# Substitutions in a minibinder against ribonuclease VapC

The target was the archaeal ribonuclease VapC.

Target sequence: MKKLIDTSALVENLRRGVLEEGALSVITLIEVLRGVSEGKRESVKSLLEESYAILGIDNRVVLAYCELYSELRKRGELVPDADLLVAATALAHGLTLVTKDRHFERLEKYGLKLELRS

Starting binder sequence: NDGLTPEERRRADRRIVRWNATLYGIAAGLGYEAAMRRLAGDVIALARRRDPALLEQFEREVAKGEQ

A model of the two together, with the target as the first chain:
């Protein structure tokens, strides 16, 4: 397992009917599931869990988040918490973040490995 | 032509169908109709080339995922 796939990359893959091996943050799981009708949410959740490793917010992610938040605050480079939690998950697990969102580029200087999709 | 035995090829085909059924279920839950048509169409083409039972498998797997 080498990649953490964020919501932007995952949604594009799903629209194309493409499965890409990797992990999802629990944040990404939430973001996808909130777009699913209530009647289908449990089944889609199960299918996503079968297809991807789901990574929660464990102690390592918590510590990575706090360190990253502290550095960004010092420099006035704040990003939304959802994005920061996804980046912290990638850092804590040593994964490459796969995303379409360019705003993650500023996080590379803090050790984030990034595969930016166009 | 890929160096697989007939049994290995049958296993590979069944795995492709399972993946398409799983993705079909996800796409259906998200309302991605073009993805649904592509995924089902790929299975129909495969079943025509190899074994009609593959389409029956796809239908079973899709129905199972909807529960």
């Amino acid at each position: 397992m080498k990649k953490l796939i964020d919501t932007s990359a995952l949604v594009e893959n799903l629209r194309r009917g493409v499965l890409e091996e990797g992990a999802l943050s629990v944040i990404t799981l939430i973001e996808v599931l909130r777009g699913v009708s209530e009647g289908k949410r449990e089944s889609v959740k199960s299918l996503l869990e079968e297809s991807y490793a789901i990574l929660g917010i464990d102690n390592r992610v918590v510590l990575a988040y706090c360190e990253l938040y502290s550095e960004l605050r010092k420099r006035g480079e704040l990003v939304p918490d959802a994005d920061l939690l996804v980046a912290a998950t990638a850092l804590a697990h040593g994964l490459t973040l796969v995303t379409k969102d360019r705003h993650f580029e500023r996080l590379e200087k803090y050790g984030l490995k990034l595969e930016l999709r166009s | 032509n890929d160096g697989l035995t007939p049994e290995e090829r049958r296993r590979a085909d069944r795995r492709i169908v399972r993946w398409n059924a799983t993705l079909y279920g996800i796409a259906a839950g998200l309302g991605y109709e073009a993805a649904m048509r592509r995924l089902a169409g790929d299975v129909i083409a495969l079943a025509r080339r190899r074994d009609p039972a593959l389409l029956e498998q796809f239908e079973r797997e899709v129905a199972k995922g909807e529960q």

All structures and outcomes were computed rather than measured, with each effect judged by comparing predicted interfaces.

## 1. Thr22Leu

The binder substitution Thr22Leu raised predicted affinity above that of the starting design and was kept. In the binder's first helix, Thr22 had rested against target Leu47, whereas leucine lay against target Glu50. Binder Arg18 also gained a salt bridge to Glu50, while binder Leu30 lost contact with target Val36. The longer nonpolar side chain and the new charge pair may both have contributed.

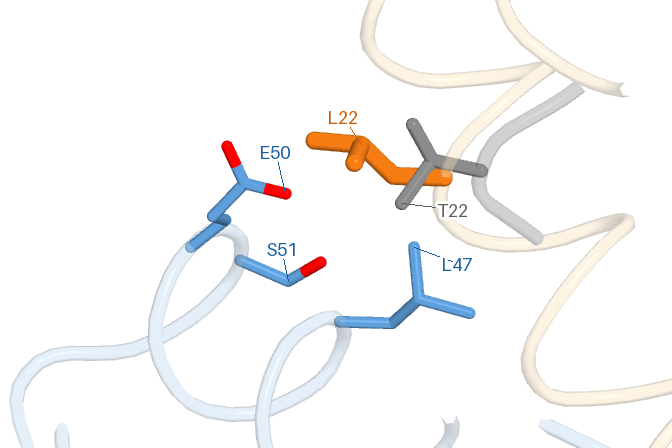
Thr22Leu, with the old side chain in gray, the new one in orange, and target Leu47, Glu50 and Ser51 in blue. The close-ups each come from a single predicted structure, whose polar contacts are dashed; the text follows the consensus of the predictions, so the two can differ.

## 2. Trp19Ser and Leu23Tyr

A mutant combining Trp19Ser and Leu23Tyr scored far below the best design so far. Both original residues, a turn apart on the first helix, had touched Leu19 in a target loop, and the mutant could not be placed on the target with confidence. Lost nonpolar surface at binder position 19 or crowding at 23 might have been responsible, but the pair did not separate these effects.

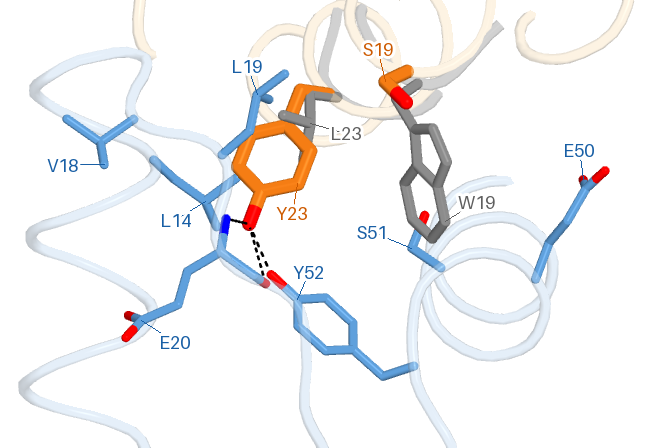
Trp19Ser and Leu23Tyr near target Leu14, Leu19, Glu20 and Tyr52.

## 3. Leu23Trp

With Leu23Trp alone, the modelled interaction became much weaker. Binder Leu23 had made a hydrophobic contact with target Leu19, but tryptophan left no reliable binding arrangement. Together with the preceding tyrosine mutant, this suggested that the site had room for an aliphatic side chain but little for a large ring. Leu23 stayed.

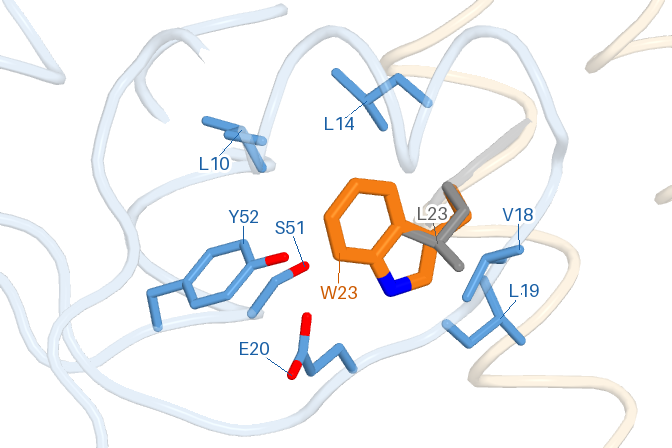
Leu23Trp among target Leu14, Val18, Leu19 and Tyr52.

## 4. Gly29Leu

Gly29Leu gave a much higher predicted affinity and joined Thr22Leu in the best design so far. Glycine, late in the binder's first helix, had only grazed target Val36, Lys40 and Val44. Leucine settled against target Lys40, Ser43 and Val44, and its backbone formed a hydrogen bond to Lys40. It probably filled vacant space beside the valine and the hydrocarbon portion of the lysine, and it may also have steadied the helix, which glycine tends to loosen.

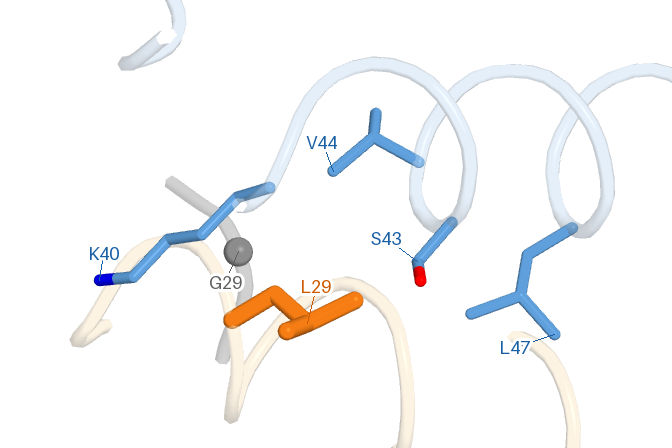
Gly29Leu beside target Lys40, Ser43, Val44 and Leu47.

## 5. Leu29Phe

The Leu29Phe mutant scored below the best design so far, so leucine was retained. Phenylalanine preserved the backbone hydrogen bond to target Lys40 and the packing against Lys40, Ser43 and Val44, and it additionally reached target Leu47. The contacts alone did not explain the decline, although a rigid, flat ring may have fitted this surface less comfortably.

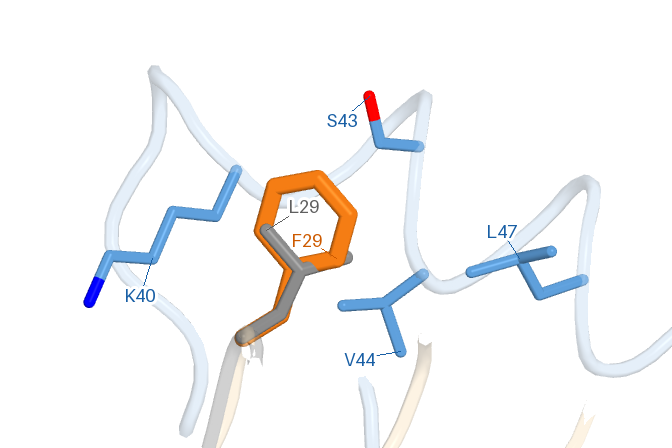
Leu29Phe with target Lys40, Ser43, Val44 and Leu47.

## 6. Arg18Ile and Trp19Leu

Arg18Ile and Trp19Leu together greatly weakened the modelled interaction, and neither was kept. Binder Arg18 had formed a salt bridge with target Glu50, whereas the uncharged isoleucine found no consistent partner. At the next position of the first helix, leucine maintained tryptophan's contact with target Leu19 but not with target Glu21. Losing the charge pair was a plausible cause, though it was not tested separately.

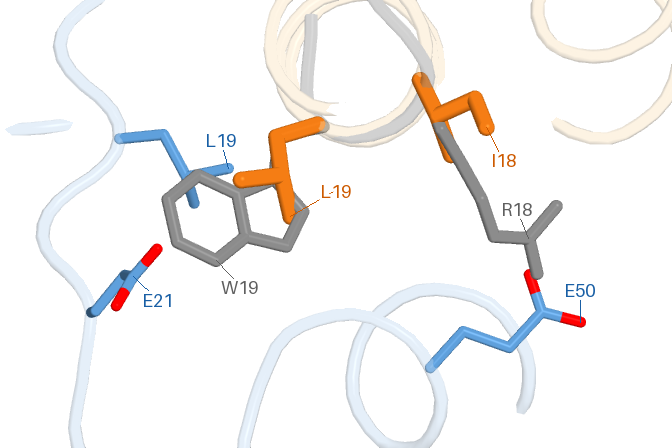
Arg18Ile and Trp19Leu near target Leu19, Glu21 and Glu50.

## 7. Leu29Ser and Leu39Ile

Predicted affinity was far lower when Leu29Ser was paired with Leu39Ile, and both were dropped. Binder Leu29 had covered target Lys40, Ser43 and Val44, while Leu39, in the binder's second helix, had lain against target Gly17. No dependable complex emerged for the mutant. A small polar serine would be expected to give up much of the packing at position 29, but the altered branching at 39 could also have mattered.

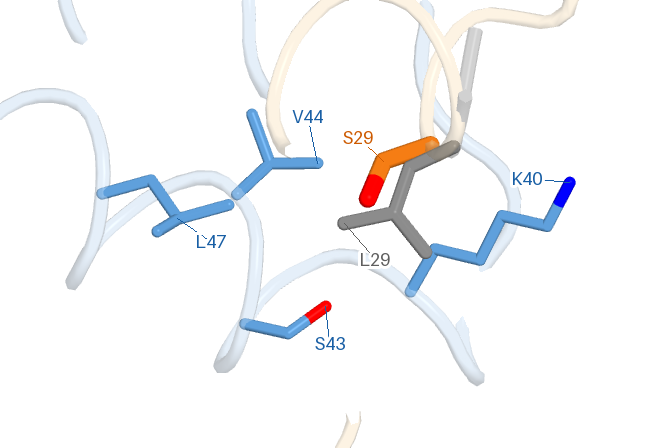
Leu29Ser beside target Lys40, Ser43, Val44 and Leu47.

## 8. Trp19Arg and Tyr32Gln

The mutant carrying Trp19Arg and Tyr32Gln scored far below the best design so far and was set aside. Binder Trp19 had contacted target Leu19 and Glu21, and Tyr32, in the loop between the binder's helices, had leaned on target Leu14 and Arg15. With both rings replaced by polar side chains, the binder's position became uncertain. Either change could have removed useful nonpolar packing.

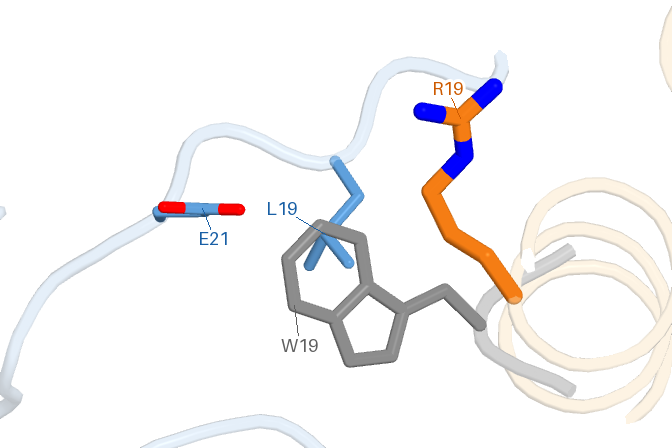
Trp19Arg next to target Leu19 and Glu21.

## 9. Trp19Ala

Trp19Ala left predicted affinity about the same and was not carried forward. Alanine still touched target Leu19 but no longer reached Glu21, and binder Leu23 picked up a contact with target Leu14. The large indole ring therefore seemed dispensable, perhaps because nearby packing compensated. By inference, simple loss of bulk at position 19 was unlikely to explain the earlier double mutants.

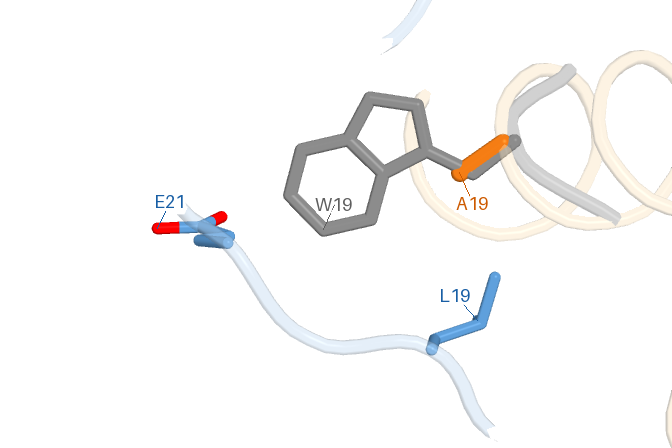
Trp19Ala with target Leu19 and Glu21.

## 10. Leu29Val

The modelled interaction got weaker with Leu29Val, so Leu29 remained. Valine still met target Lys40 and Val44, but it lost the contact with Ser43 and the backbone hydrogen bond to Lys40. Valine is shorter than leucine and branches next to the backbone, which probably reduced its reach and suited the helix less well.

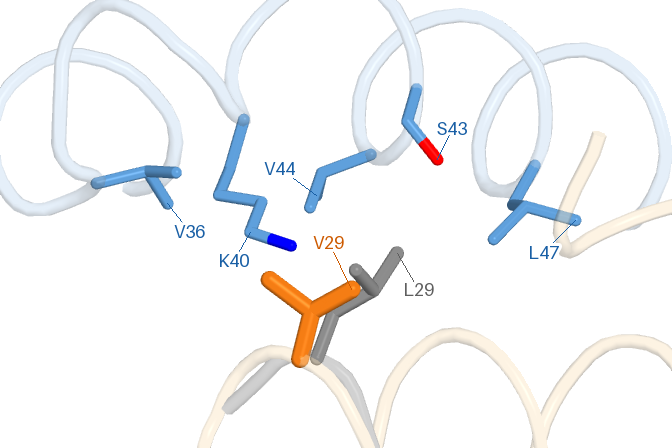
Leu29Val among target Val36, Lys40, Ser43 and Val44.

## 11. Ala35Met

Ala35Met sharply lowered predicted affinity and was not retained. In the binder's second helix, the methyl group of Ala35 had sat against target Arg15, whereas the methionine mutant had no well-defined placement. An alanine that already touches the target can mark a close approach between the chains, and the longer side chain may have forced them apart.

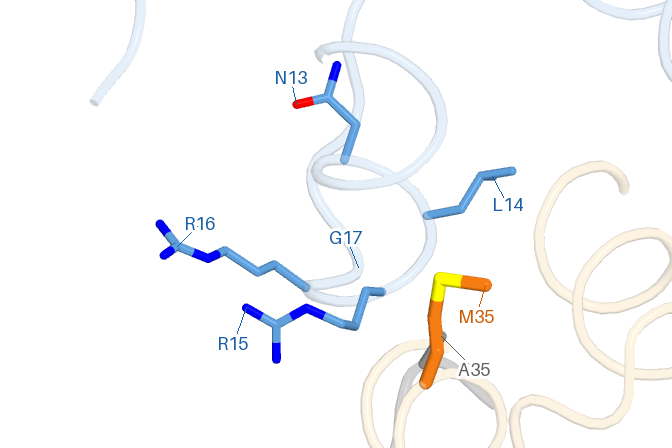
Ala35Met near target Leu14, Arg15, Arg16 and Gly17.

## 12. Leu29Phe and Arg38Glu

Combining Leu29Phe with Arg38Glu made the modelled interaction much weaker, and the pair was discarded. Binder Leu29 had engaged target Lys40, Ser43 and Val44, while Arg38, in the binder's second helix, had only brushed target Arg16, Gly17 and Val18. The mutant yielded no trustworthy complex. Because Leu29Phe alone had cost less and preserved its contacts, the charge reversal probably added to the damage, although the light contacts of Arg38 did not reveal how.

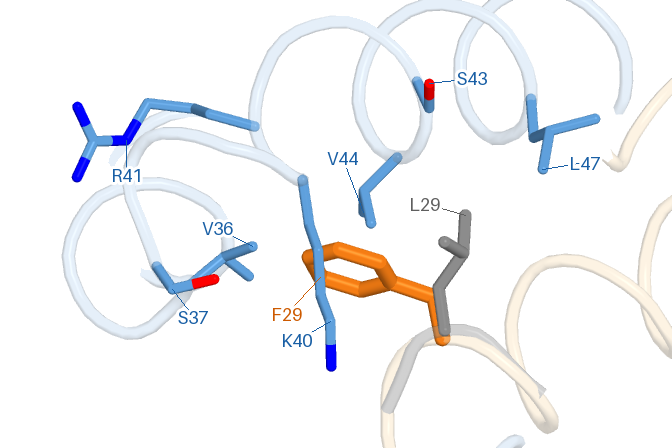
Leu29Phe, superimposed on the earlier design's pose, with target Lys40, Ser43, Val44 and Leu47.

## 13. Tyr32Glu

With Tyr32Glu, the binder scored far below the best design so far, and tyrosine was kept. This loop residue had covered target Leu14 and Arg15, but with glutamate no binding orientation was predicted reliably. Although a carboxylate can pair with arginine, it offers little to a leucine. This result and the earlier mutant containing Tyr32Gln were both consistent with a need for the ring's broad packing surface.

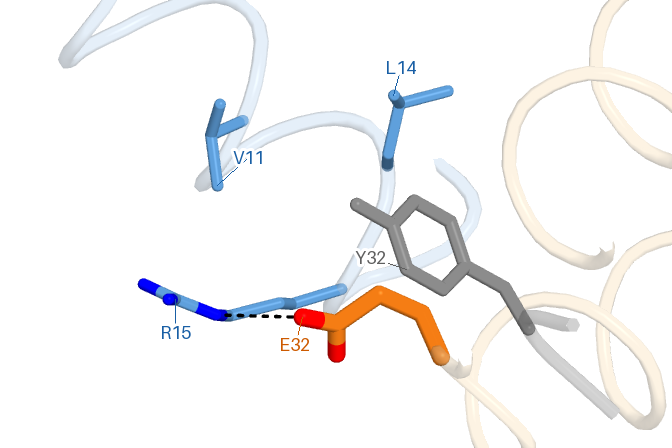
Tyr32Glu beside target Val11, Leu14 and Arg15.

## 14. Leu22Arg and Ile26Leu

Leu22Arg and Ile26Leu, both in the first helix, together lowered predicted affinity and were not adopted. Where binder Leu22 had simply touched target Glu50, arginine added a salt bridge to it, a hydrogen bond to its backbone and contact with target Leu47. However, binder Arg18 lost its own bridge to Glu50, suggesting that the arginines competed. At binder position 26, leucine kept target Leu47 and Leu48 but exchanged Leu14 for Val44. Either rearrangement could have accounted for the decline.

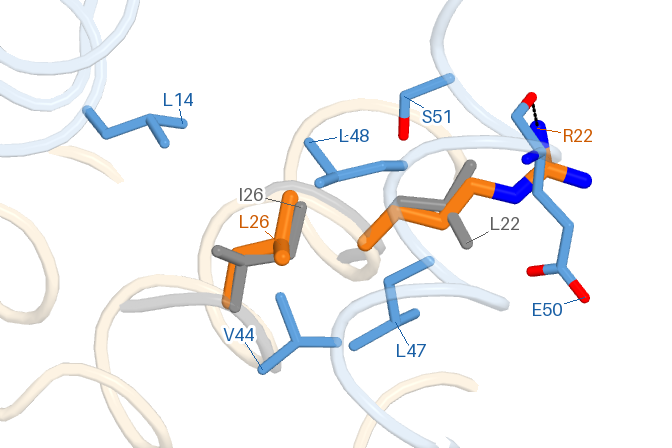
Leu22Arg and Ile26Leu with target Leu14, Val44, Leu47, Leu48 and Glu50.

## 15. Leu30Gly

Leu30Gly produced a far weaker modelled interaction, so leucine stayed. Near the end of the binder's first helix, Leu30 had made only glancing contact with target Leu14, Val36 and Val44, yet the glycine mutant could not be positioned confidently. Such light contacts did not explain so large an effect. Glycine may have frayed the helix or left a gap in the binder's own packing.

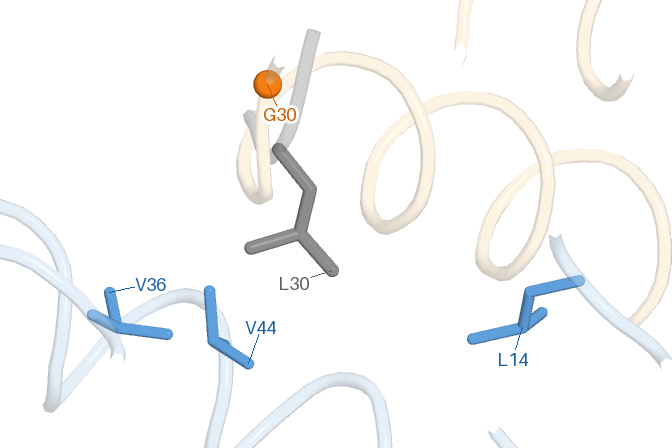
Leu30Gly among target Leu14, Val36 and Val44.

## 16. Trp19Phe and Gly25Arg

The mutant with Trp19Phe and Gly25Arg scored above the best design so far and replaced it. Phenylalanine kept tryptophan's contacts with target Leu19 and Glu21 and added Glu20 and Tyr52. Further along the binder's first helix, Gly25 had scarcely reached target Leu47, whereas arginine lay against it, presumably through its hydrocarbon stem. A better-seated ring, extra packing or a steadier helix could each have helped, and neither substitution could be credited alone.

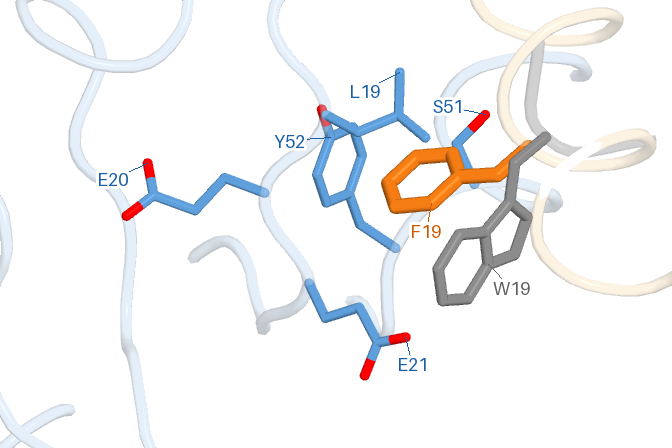
Trp19Phe beside target Leu19, Glu20, Glu21 and Tyr52.

## 17. Phe19Arg

After Phe19Arg, predicted affinity was much lower, and Phe19 was retained. Arginine still touched target Leu19 and formed hydrogen bonds to the backbone of target Glu20 and Ser51, but it gave up the ring's packing against Glu20, Glu21 and Tyr52. The salt bridge from binder Arg15 to target Glu21 also disappeared, as did the contact between binder Asn20 and target Leu19. Despite the acidic neighbors, the new polar bonds apparently could not offset these losses.

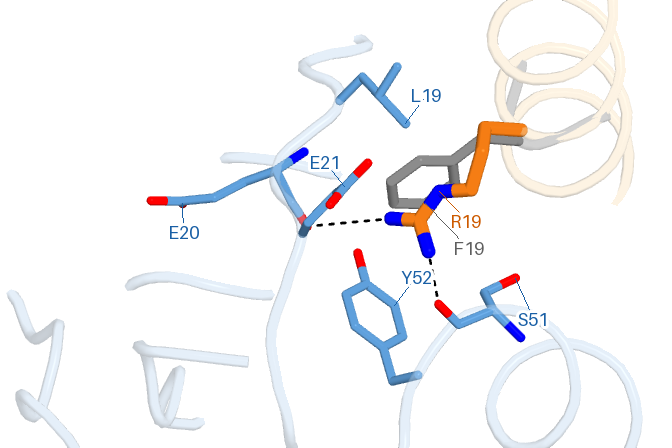
Phe19Arg with target Leu19, Glu20, Glu21, Ser51 and Tyr52.

## 18. Leu39His

The modelled interaction was essentially unchanged by Leu39His, which was not carried forward. From the second helix, histidine rested against target Gly17 as leucine had. Elsewhere, binder Leu23 gained contact with target Tyr52, while binder Arg15 lost its salt bridge to target Glu21. Glycine presents only backbone, which may explain why either side chain was accommodated.

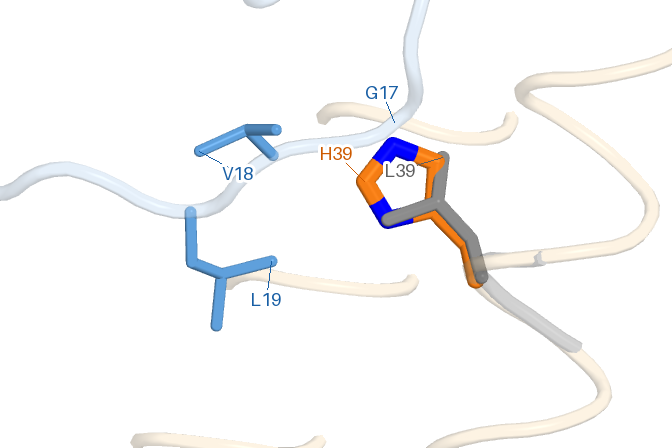
Leu39His near target Gly17, Val18 and Leu19.

## 19. Leu30Tyr

The Leu30Tyr mutant scored far below the best design so far and was not kept. Binder Leu30 had by now regained its contact with target Val36, but tyrosine gave no convincing bound arrangement. Its larger ring and hydroxyl group may have been hard to fit against this nonpolar patch. With the glycine result, this suggested a preference for a medium-sized hydrophobic residue.

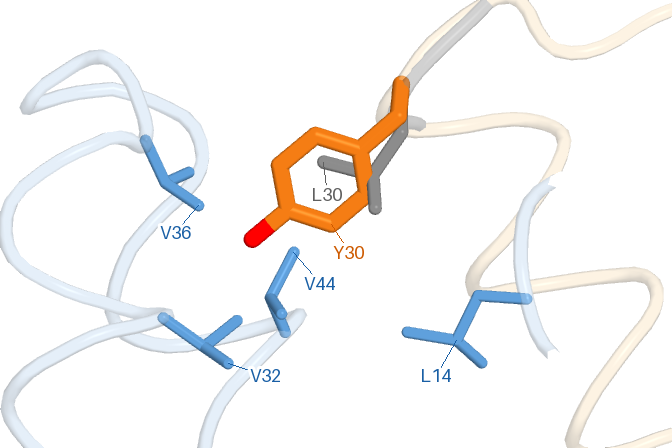
Leu30Tyr, superimposed on the earlier design's pose, with target Leu14, Val32, Val36 and Val44.

## The final design and what the predictions favored

Mutant 16 was the best overall. It carried Trp19Phe, Thr22Leu, Gly25Arg and Gly29Leu, had a confidently modelled interface, and showed far higher predicted affinity than the starting design.

Final binder sequence: NDGLTPEERRRADRRIVRFNALLYRIAALLGYEAAMRRLAGDVIALARRRDPALLEQFEREVAKGEQ

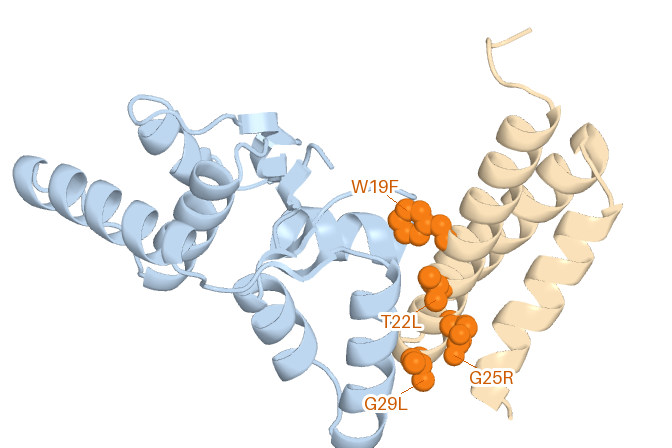
The whole final complex, with the target in pale blue, the binder in pale orange and the side chains that differ from the start as orange spheres.

The predictions favored a first helix with a closely fitted hydrophobic face. Leucine was the best residue tried at binder position 29, against target Ser43 and Val44. Binder Leu23 met target Leu19, binder Ile26 spanned target Leu14, Leu47 and Leu48, and binder Leu30 met target Val36. Leucine was also preferred to threonine at position 22, beside target Glu50 and Ser51. Position 19 tolerated alanine but did best as phenylalanine, in combination with Arg25.

Around this face, the favored design paired binder Arg15 and Arg18 with target Glu21 and Glu50, respectively. It kept an aromatic residue at position 32 over target Leu14 and Arg15, a small one at 35, and an arginine at 38 that hydrogen-bonded to the backbone of target Arg16. Position 39 accepted leucine or histidine.

In the binder, the predictions argued against large rings at 23, 29 and 30, shorter side chains at 29 and 30, added bulk at 35, arginine at 19, and glutamate at 32 and probably at 38.